The site on this SMI1/KNR4 family protein from Lachnospiraceae posed a mixed chemical problem. Acidic side chains and exposed loop backbone lay beside aromatic and aliphatic patches, so a binder had to cover greasy surface while replacing the water around polar groups. The starting binder was a 116-residue nanobody (VHH). All structures and binding outcomes here were computed, not measured.

Target sequence: MENICWKYVSPLKEKSAVDVLEIKYHYPLPDDLKKCILEYNAGVPSPCLFDFGENKNKVFGGLLSYNIDDLDNIYDFVALFENQDKSGLSMLPFGIDPAGNFICLKNEKIVFYDHETERAILICDTFTQFLEMLHD

Starting nanobody: QVQLQESGGGLVQPGGSLRLSCAASGDFIRLKIEGWYRQSPGKQRELVATIRGRGFTYHVYSVKGRFTISRENAKNAWYLQMNSLKPEDTGVYYCHAFLKGFRSSWGQGTQVTVSS

Folding the sequences together gives this model.
């Protein structure tokens, strides 16, 4: 998506941080998402609104940070998605909205996770498609 | 546990201003998102504004340009400056904090009434 401006990027302090998390949870990221995180860690996109199904004007508030000292870091949330048998993650949170819901990878697709209802709702198939959905 | 205390509600004429305050006490670390919600008569509670991370703010469309959320990290406090108030802004305003571990804390609510 050529028209996305990523603001407020927090450059990775440890370039291997994404690899470390992938290995820890046995959860490899799709190349499009991984490249975006490596370049625009913790970035806030403009435009940032998206729609899916009956949900209109939802906000992609930004990428979770792979810097452990950032307030919006992935490490404070990712363990909440671990399977009960510790076999891996049920989904990987990569984005956050203003209300503390998450945009996640689940079964290689992009889903919206509502933390109050604990429901995951399909948004689209790929991260690239997700970025193409963003509007003003 | 984090406890939230609102202040600053009241009765105001249309076009007037109010400033809501929320103070958090208890566990002082790991407030992830601070926010304001409101509940108008006969409606469900709705998000008004949030502030998170390094100071990223969000305001719902109906209040954008009129309301401003802000935060004082040193005081564990956040505020809602409400300008150009309209009768439809009437309701109970709740402060809210989203915490590490998916925990939420809510204030008890403060009444805002916009009427002649």
């Amino acid at each position: 998506m050529e028209n996305i401006c990523w603001k407020y990027v927090s450059p990775l302090k440890e370039k291997s941080a994404v690899d470390v998390l992938e290995i820890k949870y046995h959860y490899p990221l799709p190349d499009d998402l991984k490249k975006c995180i490596l370049e625009y860690n913790a970035g806030v996109p403009s435009p940032c609104l998206f729609d899916f199904g009956e949900n209109k004007n939802k906000v992609f508030g930004g990428l979770l940070s792979y810097n452990i000292d950032d307030l919006d870091n992935i490490y404070d949330f990712v363990a909440l998605f671990e399977n009960q048998d510790k076999s891996g993650l049920s989904m990987l949170p990569f984005g956050i909205d203003p209300a503390g819901n998450f945009i996640c990878l689940k079964n290689e697709k992009i889903v919206f996770y509502d933390h109050e209802t604990e429901r995951a709702i399909l948004i689209c198939d790929t991260f690239t498609q997700f970025l193409e959905m963003l509007h003003d | 546990q984090v406890q939230l205390q609102e202040s600053g509600g009241g009765l105001v004429q249309p076009g007037g201003s109010l400033r809501l305050s929320c103070a958090a006490s208890g566990d002082f670390i790991r407030l992830k998102i601070e926010g304001w919600y409101r509940q108008s008569p006969g409606k469900q509670r709705e998000l008004v504004a949030t502030i998170r991370g390094r100071g990223f703010t969000y305001h719902v469309y109906s209040v954008k340009g009129r309301f401003t959320i802000s935060r004082e990290n040193a005081k564990n406090a956040w505020y809602l400056q409400m300008n150009s108030l309209k009768p439809e802004d009437t309701g109970v305003y709740y402060c809210h904090a989203f915490l590490k571990g998916f925990r939420s804390s809510w204030g008890q609510g403060t009444q805002v009434t916009v009427s002649s």

Numbering runs sequentially along each chain, not by an antibody scheme. Each trial modified the best design so far, called the parent.

## Trial 1: K32R, I33V, F102L

The K32R/I33V/F102L variant seemed, in prediction, to bind far less strongly than the parent. In the parent, CDR1 Lys32 formed a salt bridge with target Asp76, Ile33 grazed target residues 96–100, and CDR3 Phe102 lay against Phe77, Leu80 and the target's own Phe102. The variant could not be placed reliably, and no single substitution could be blamed.

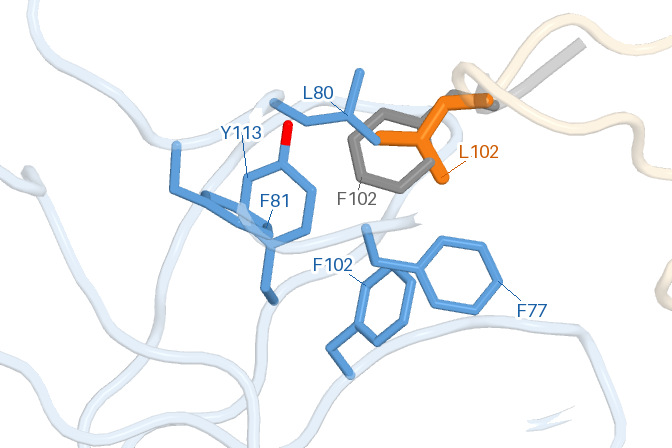
Binder F102L beside target Phe77, Leu80 and Phe102, with the old side chain gray, the new one orange and target residues blue. In every panel, a dashed line is a polar contact in that particular model; the description keeps to bonds found in a majority of the models.

## Trial 2: F28L, I33W, R52N

With F28L, I33W and R52N, predicted binding was severely compromised. Binder Phe28 had made no lasting contact, but CDR2 Arg52 had bonded to the target's Gly61 backbone and paired with Asp72. No dependable complex emerged. Losing that arginine or crowding position 33 with tryptophan were both plausible causes.

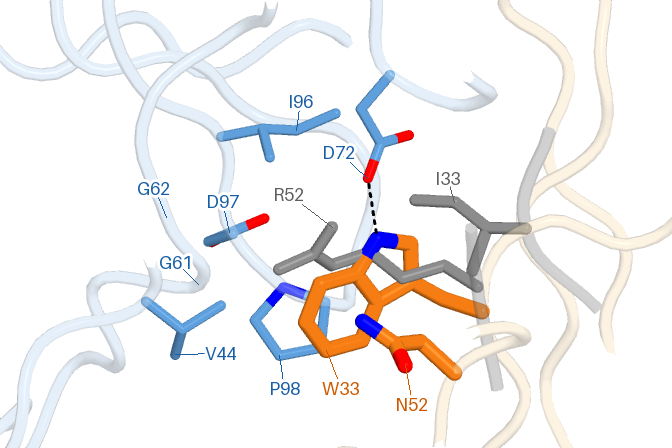
I33W and R52N near target Gly61, Asp72 and Ile96 to Pro98.

## Trial 3: F98Y, F102V

Incorporating F98Y and F102V was predicted to reduce affinity sharply. CDR3 Phe98 had rested on target Gly100 and His115. Tyrosine added a hydroxyl there, while valine offered less surface to the target's Phe77/Leu80 patch. The binding geometry was too uncertain to show what either did.

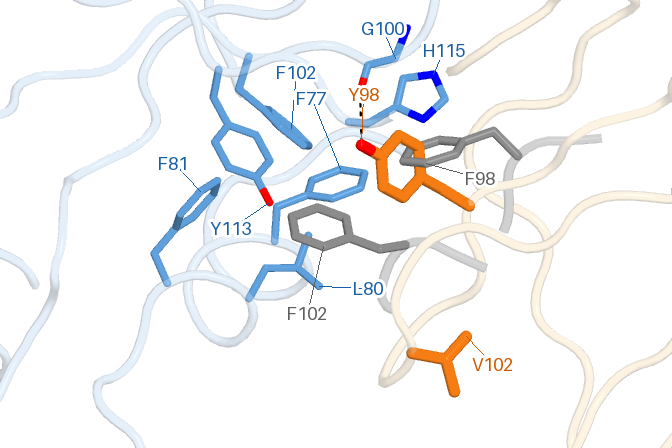
F98Y and F102V with target Phe77, Leu80, Gly100 and His115.

## Trial 4: K32Y

The K32Y variant appeared, as modelled, to bind more strongly than the parent. Lysine's salt bridge to target Asp76 and hydrogen bond to the Leu71 backbone gave way to a tyrosine hydrogen bond with Asp76. Packing against target Asp76 and Phe77 persisted, although binder Lys100 stopped leaning on Asp76. A rigid ring with a polar tip probably suited this half-acidic, half-aromatic spot. K32Y was carried forward.

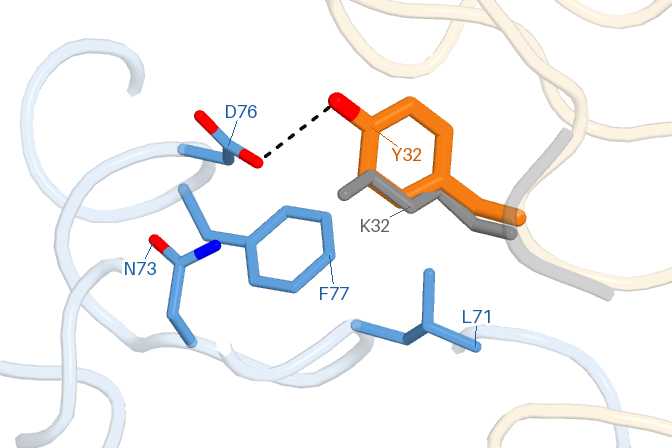
K32Y beside target Leu71, Asp76 and Phe77.

## Trial 5: R30K, R52N, F98L

Making R30K, R52N and F98L greatly weakened computed binding. Lys30 preserved the contacts with target Leu71 and Asp76, but Asn52 lost both links to Gly61 and Asp72, and Leu98 only brushed Gly100. The short, neutral asparagine was a likely cost, though it was not tested alone.

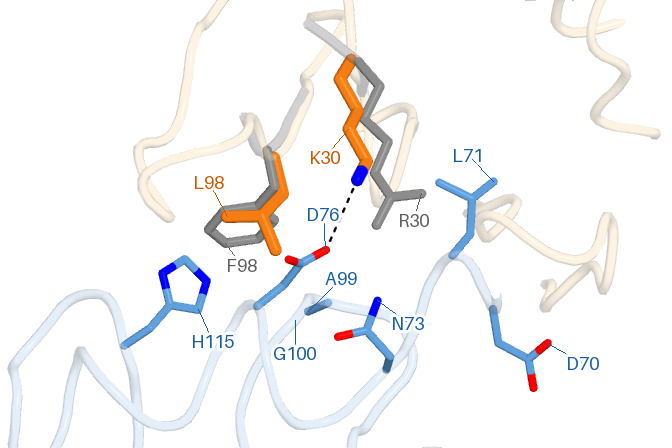
R30K and F98L with target Leu71, Asp76, Gly100 and His115.

## Trial 6: I33L, F102V, S104T

Introducing I33L, F102V and S104T was expected to lower affinity substantially. Leu33 reached target Ala99, Val102 touched Phe77 and Leu80 but no longer target Phe102, and Thr104, like serine, hardly met His115. Binder Arg30 also lost its hold on target Leu71 and Asp76, suggesting that the combination disturbed CDR1.

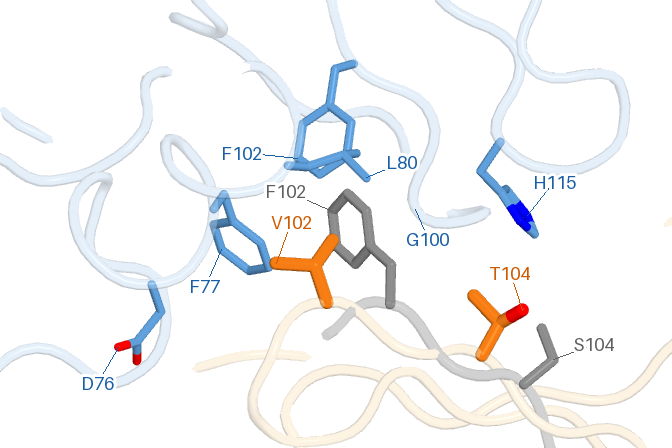
F102V and S104T near target Phe77, Leu80, Phe102 and His115.

## Trial 7: Y32K, F98Y, G101N

The Y32K/F98Y/G101N variant was predicted to bind less strongly than the parent. Lys32 recovered its salt bridge to target Asp76, as did binder Lys100. Tyr98 added a hydrogen bond to target His115, and Asn101 skimmed Asp76 and Ala79. These extra polar contacts brought no net benefit, plausibly because the favorable Tyr32 was gone.

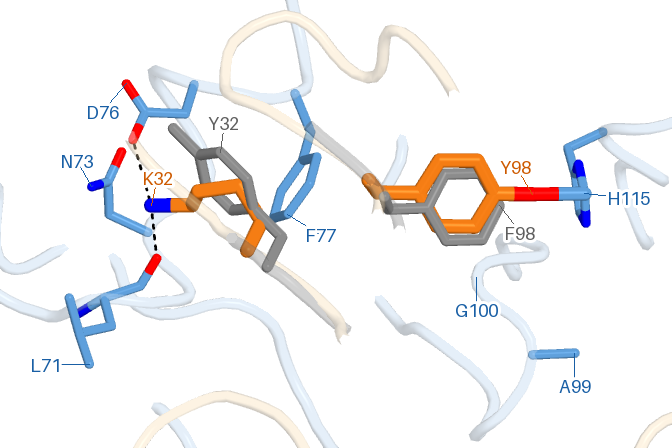
Y32K and F98Y with target Asp76, Phe77 and His115.

## Trial 8: I33F

With I33F, modelled binding was heavily compromised. Where isoleucine had made only glancing contact, phenylalanine pressed on target Ile96, Asp97 and Pro98. Despite some gains elsewhere, binder Thr50 and Tyr58 lost their respective hydrogen bond and packing with target Pro98, and Phe98 left target His115. The larger ring probably displaced its neighbors.

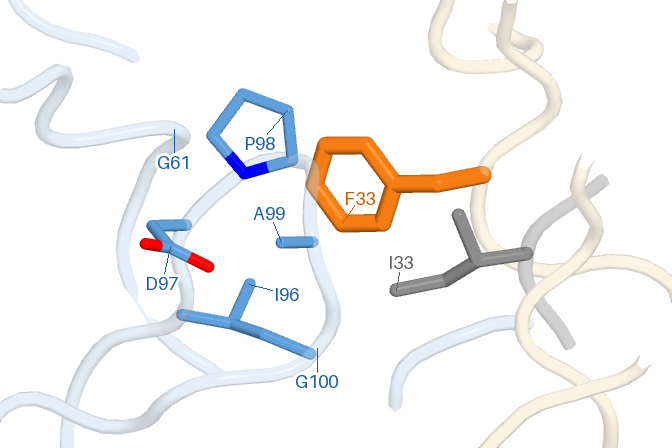
I33F against target Ile96, Asp97 and Pro98.

## Trial 9: Y32R, R52N, F98L

Incorporating Y32R, R52N and F98L cut predicted affinity steeply. Arg32 paired with target Asp72 and Asp76, and Leu98 retained contact with His115. However, Asn52 scarcely reached Asp72, and binder Arg30 lost its Asp76 salt bridge. A new charge at position 32 apparently could not offset the combined losses.

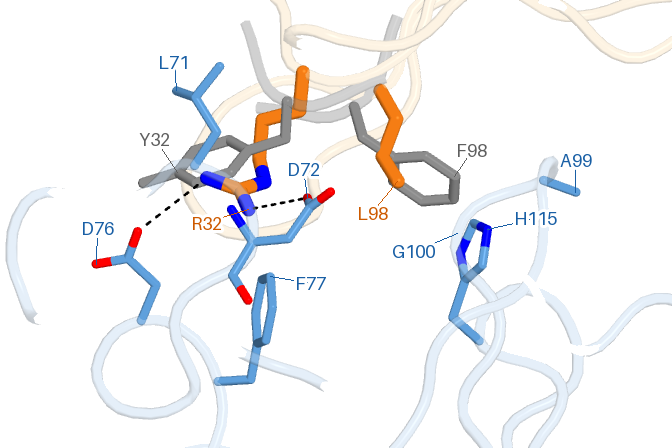
Y32R and F98L near target Asp72, Asp76, Phe77 and His115.

## Trial 10: G53R

The G53R variant seemed, by computation, to bind far more weakly than the parent. CDR2 Gly53 had sat at the edge of target Leu71 and Asp72; arginine lay against Leu71 without forming a salt bridge. The contacts did not explain the loss, although the loop may have needed glycine's backbone freedom.

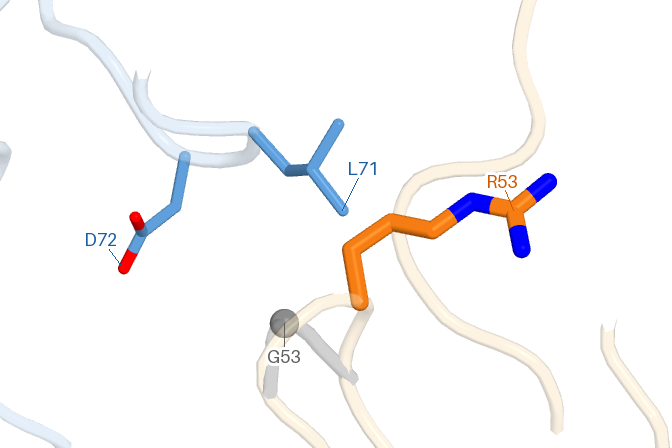
G53R beside target Leu71 and Asp72.

## Trial 11: F56I, S104Q

Making F56I and S104Q improved predicted binding. CDR2 Ile56 covered target Tyr8 and Val44 as phenylalanine had. In CDR3, the longer Gln104 lay along target His115 and hydrogen-bonded to Glu116. Binder Arg52 gained packing with target Ile96, while Thr50 lost its bond to the Pro98 backbone. Glutamine's reach offered an explanation, but neither substitution was isolated. Both entered the parent.

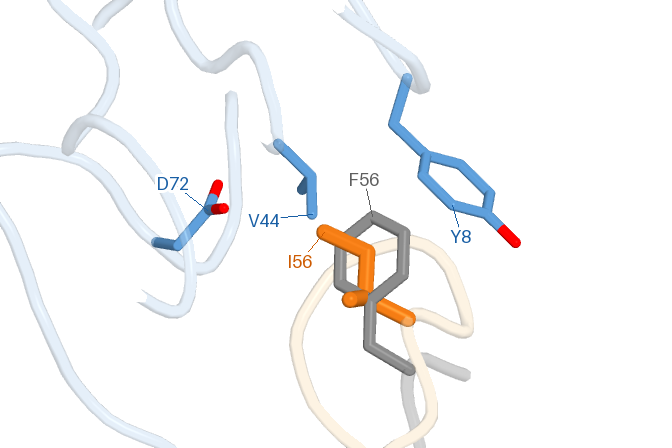
F56I with target Tyr8 and Val44.

## Trial 12: I33F

Introducing I33F into this newer parent was predicted to reduce affinity greatly. The ring now met target Ile96 and Gly100, and binder Gln104 lost its hydrogen bond to target Glu116. As in trial 8, closer contact here cost interactions elsewhere, suggesting that there was little spare room.

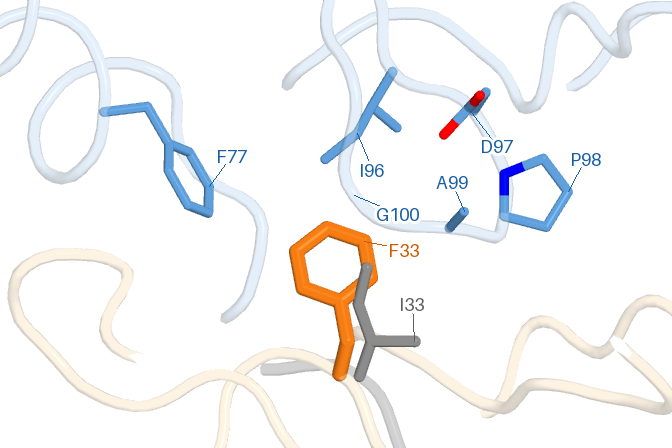
I33F near target Ile96 and Gly100.

## Trial 13: Y32V, T50I, I56P

The Y32V/T50I/I56P variant looked far weaker than the parent in predicted binding. Valine could not reproduce the hydrogen bond to target Asp76, isoleucine added bulk beside target Pro98, and proline may have distorted CDR2 near target Tyr8. Without a trustworthy bound structure, these explanations remained conjecture.

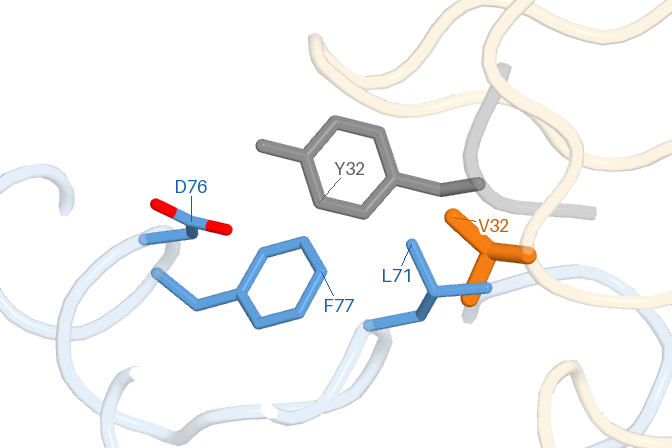
Y32V beside target Leu71, Asp76 and Phe77.

## Trial 14: T57E, F98L, F102L

With T57E, F98L and F102L, computed binding improved. Binder position 57 made no persistent contact before or after, and Leu98 loosened its contact with target Gly100 and His115. Leu102 kept target Leu80 and Phe102 while exchanging Phe81 and His115 for Phe77. The contacts did not clearly explain the gain. Both leucines had appeared in losing combinations, which showed how a group's result can mislead about its members. All three substitutions were kept.

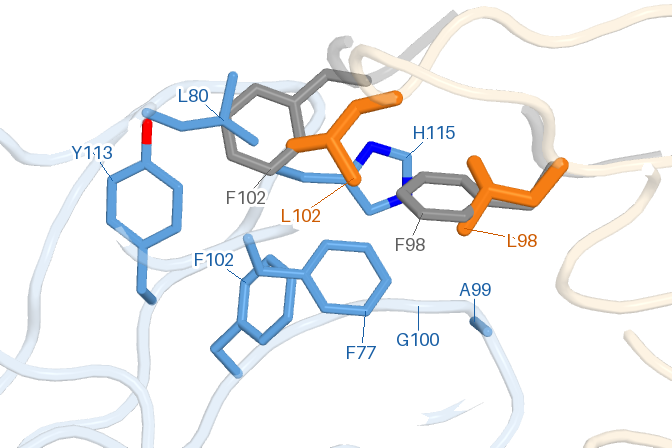
F98L and F102L with target Phe77, Leu80, Gly100, Phe102 and His115.

## Trial 15: Y32R

Incorporating Y32R was expected to reduce affinity. Arginine formed a salt bridge with target Asp76 but gave up tyrosine's packing against Asp76 and Phe77, and binder Arg52 came away from target Ile96. Together with trial 4, this suggested that a hydrogen-bonding ring was worth more here than positive charge. Tyr32 stayed.

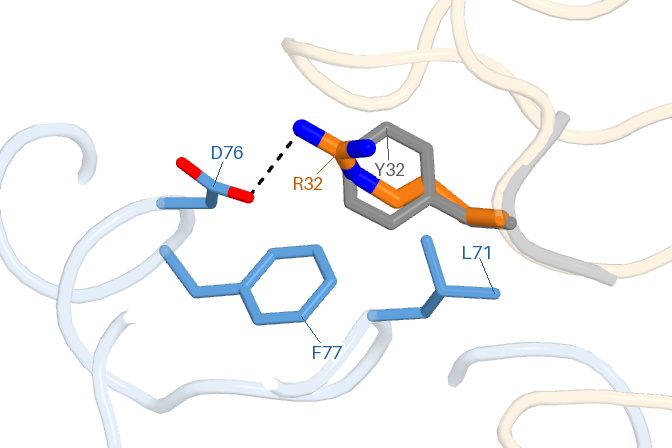
Y32R with target Leu71, Asp76 and Phe77.

## The resulting design

The best design came from trial 14 and carried K32Y, F56I, T57E, F98L, F102L and S104Q. It was predicted to bind far better than the starting nanobody, with a confidently modelled interface.

Final sequence: QVQLQESGGGLVQPGGSLRLSCAASGDFIRLYIEGWYRQSPGKQRELVATIRGRGIEYHVYSVKGRFTISRENAKNAWYLQMNSLKPEDTGVYYCHALLKGLRQSWGQGTQVTVSS

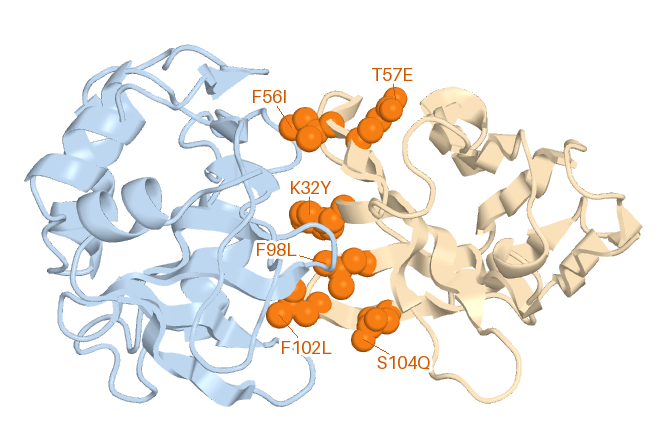
The final complex, with the target pale blue, the binder pale orange and side chains that differ from the start as orange spheres.

## What the target wants

The predictions favored designs with arginines facing the target's aspartates: binder Arg30 at Asp76, Arg52 at Asp72, and Arg54 at Asp70 and Asp72, the latter two also bonding to target backbone. At binder position 32, tyrosine outperformed both lysine and arginine.

Hydrophobic side chains covered the greasy patches: binder Ile56 on target Tyr8 and Val44, Tyr58 on Val59 and Pro98, and Leu102 on Phe77, Leu80 and Phe102. Binder Thr50 also rested on Pro98, while the long, polar Gln104 reached target His115 and Glu116. Binder positions 56, 98 and 102 did not have to be aromatic.

The predictions argued most directly against phenylalanine at binder position 33 and arginine at 53, where isoleucine and glycine were best left alone. Other replacements of Ile33, along with R52N and F102V, appeared only in losing combinations and warranted caution on that weaker evidence.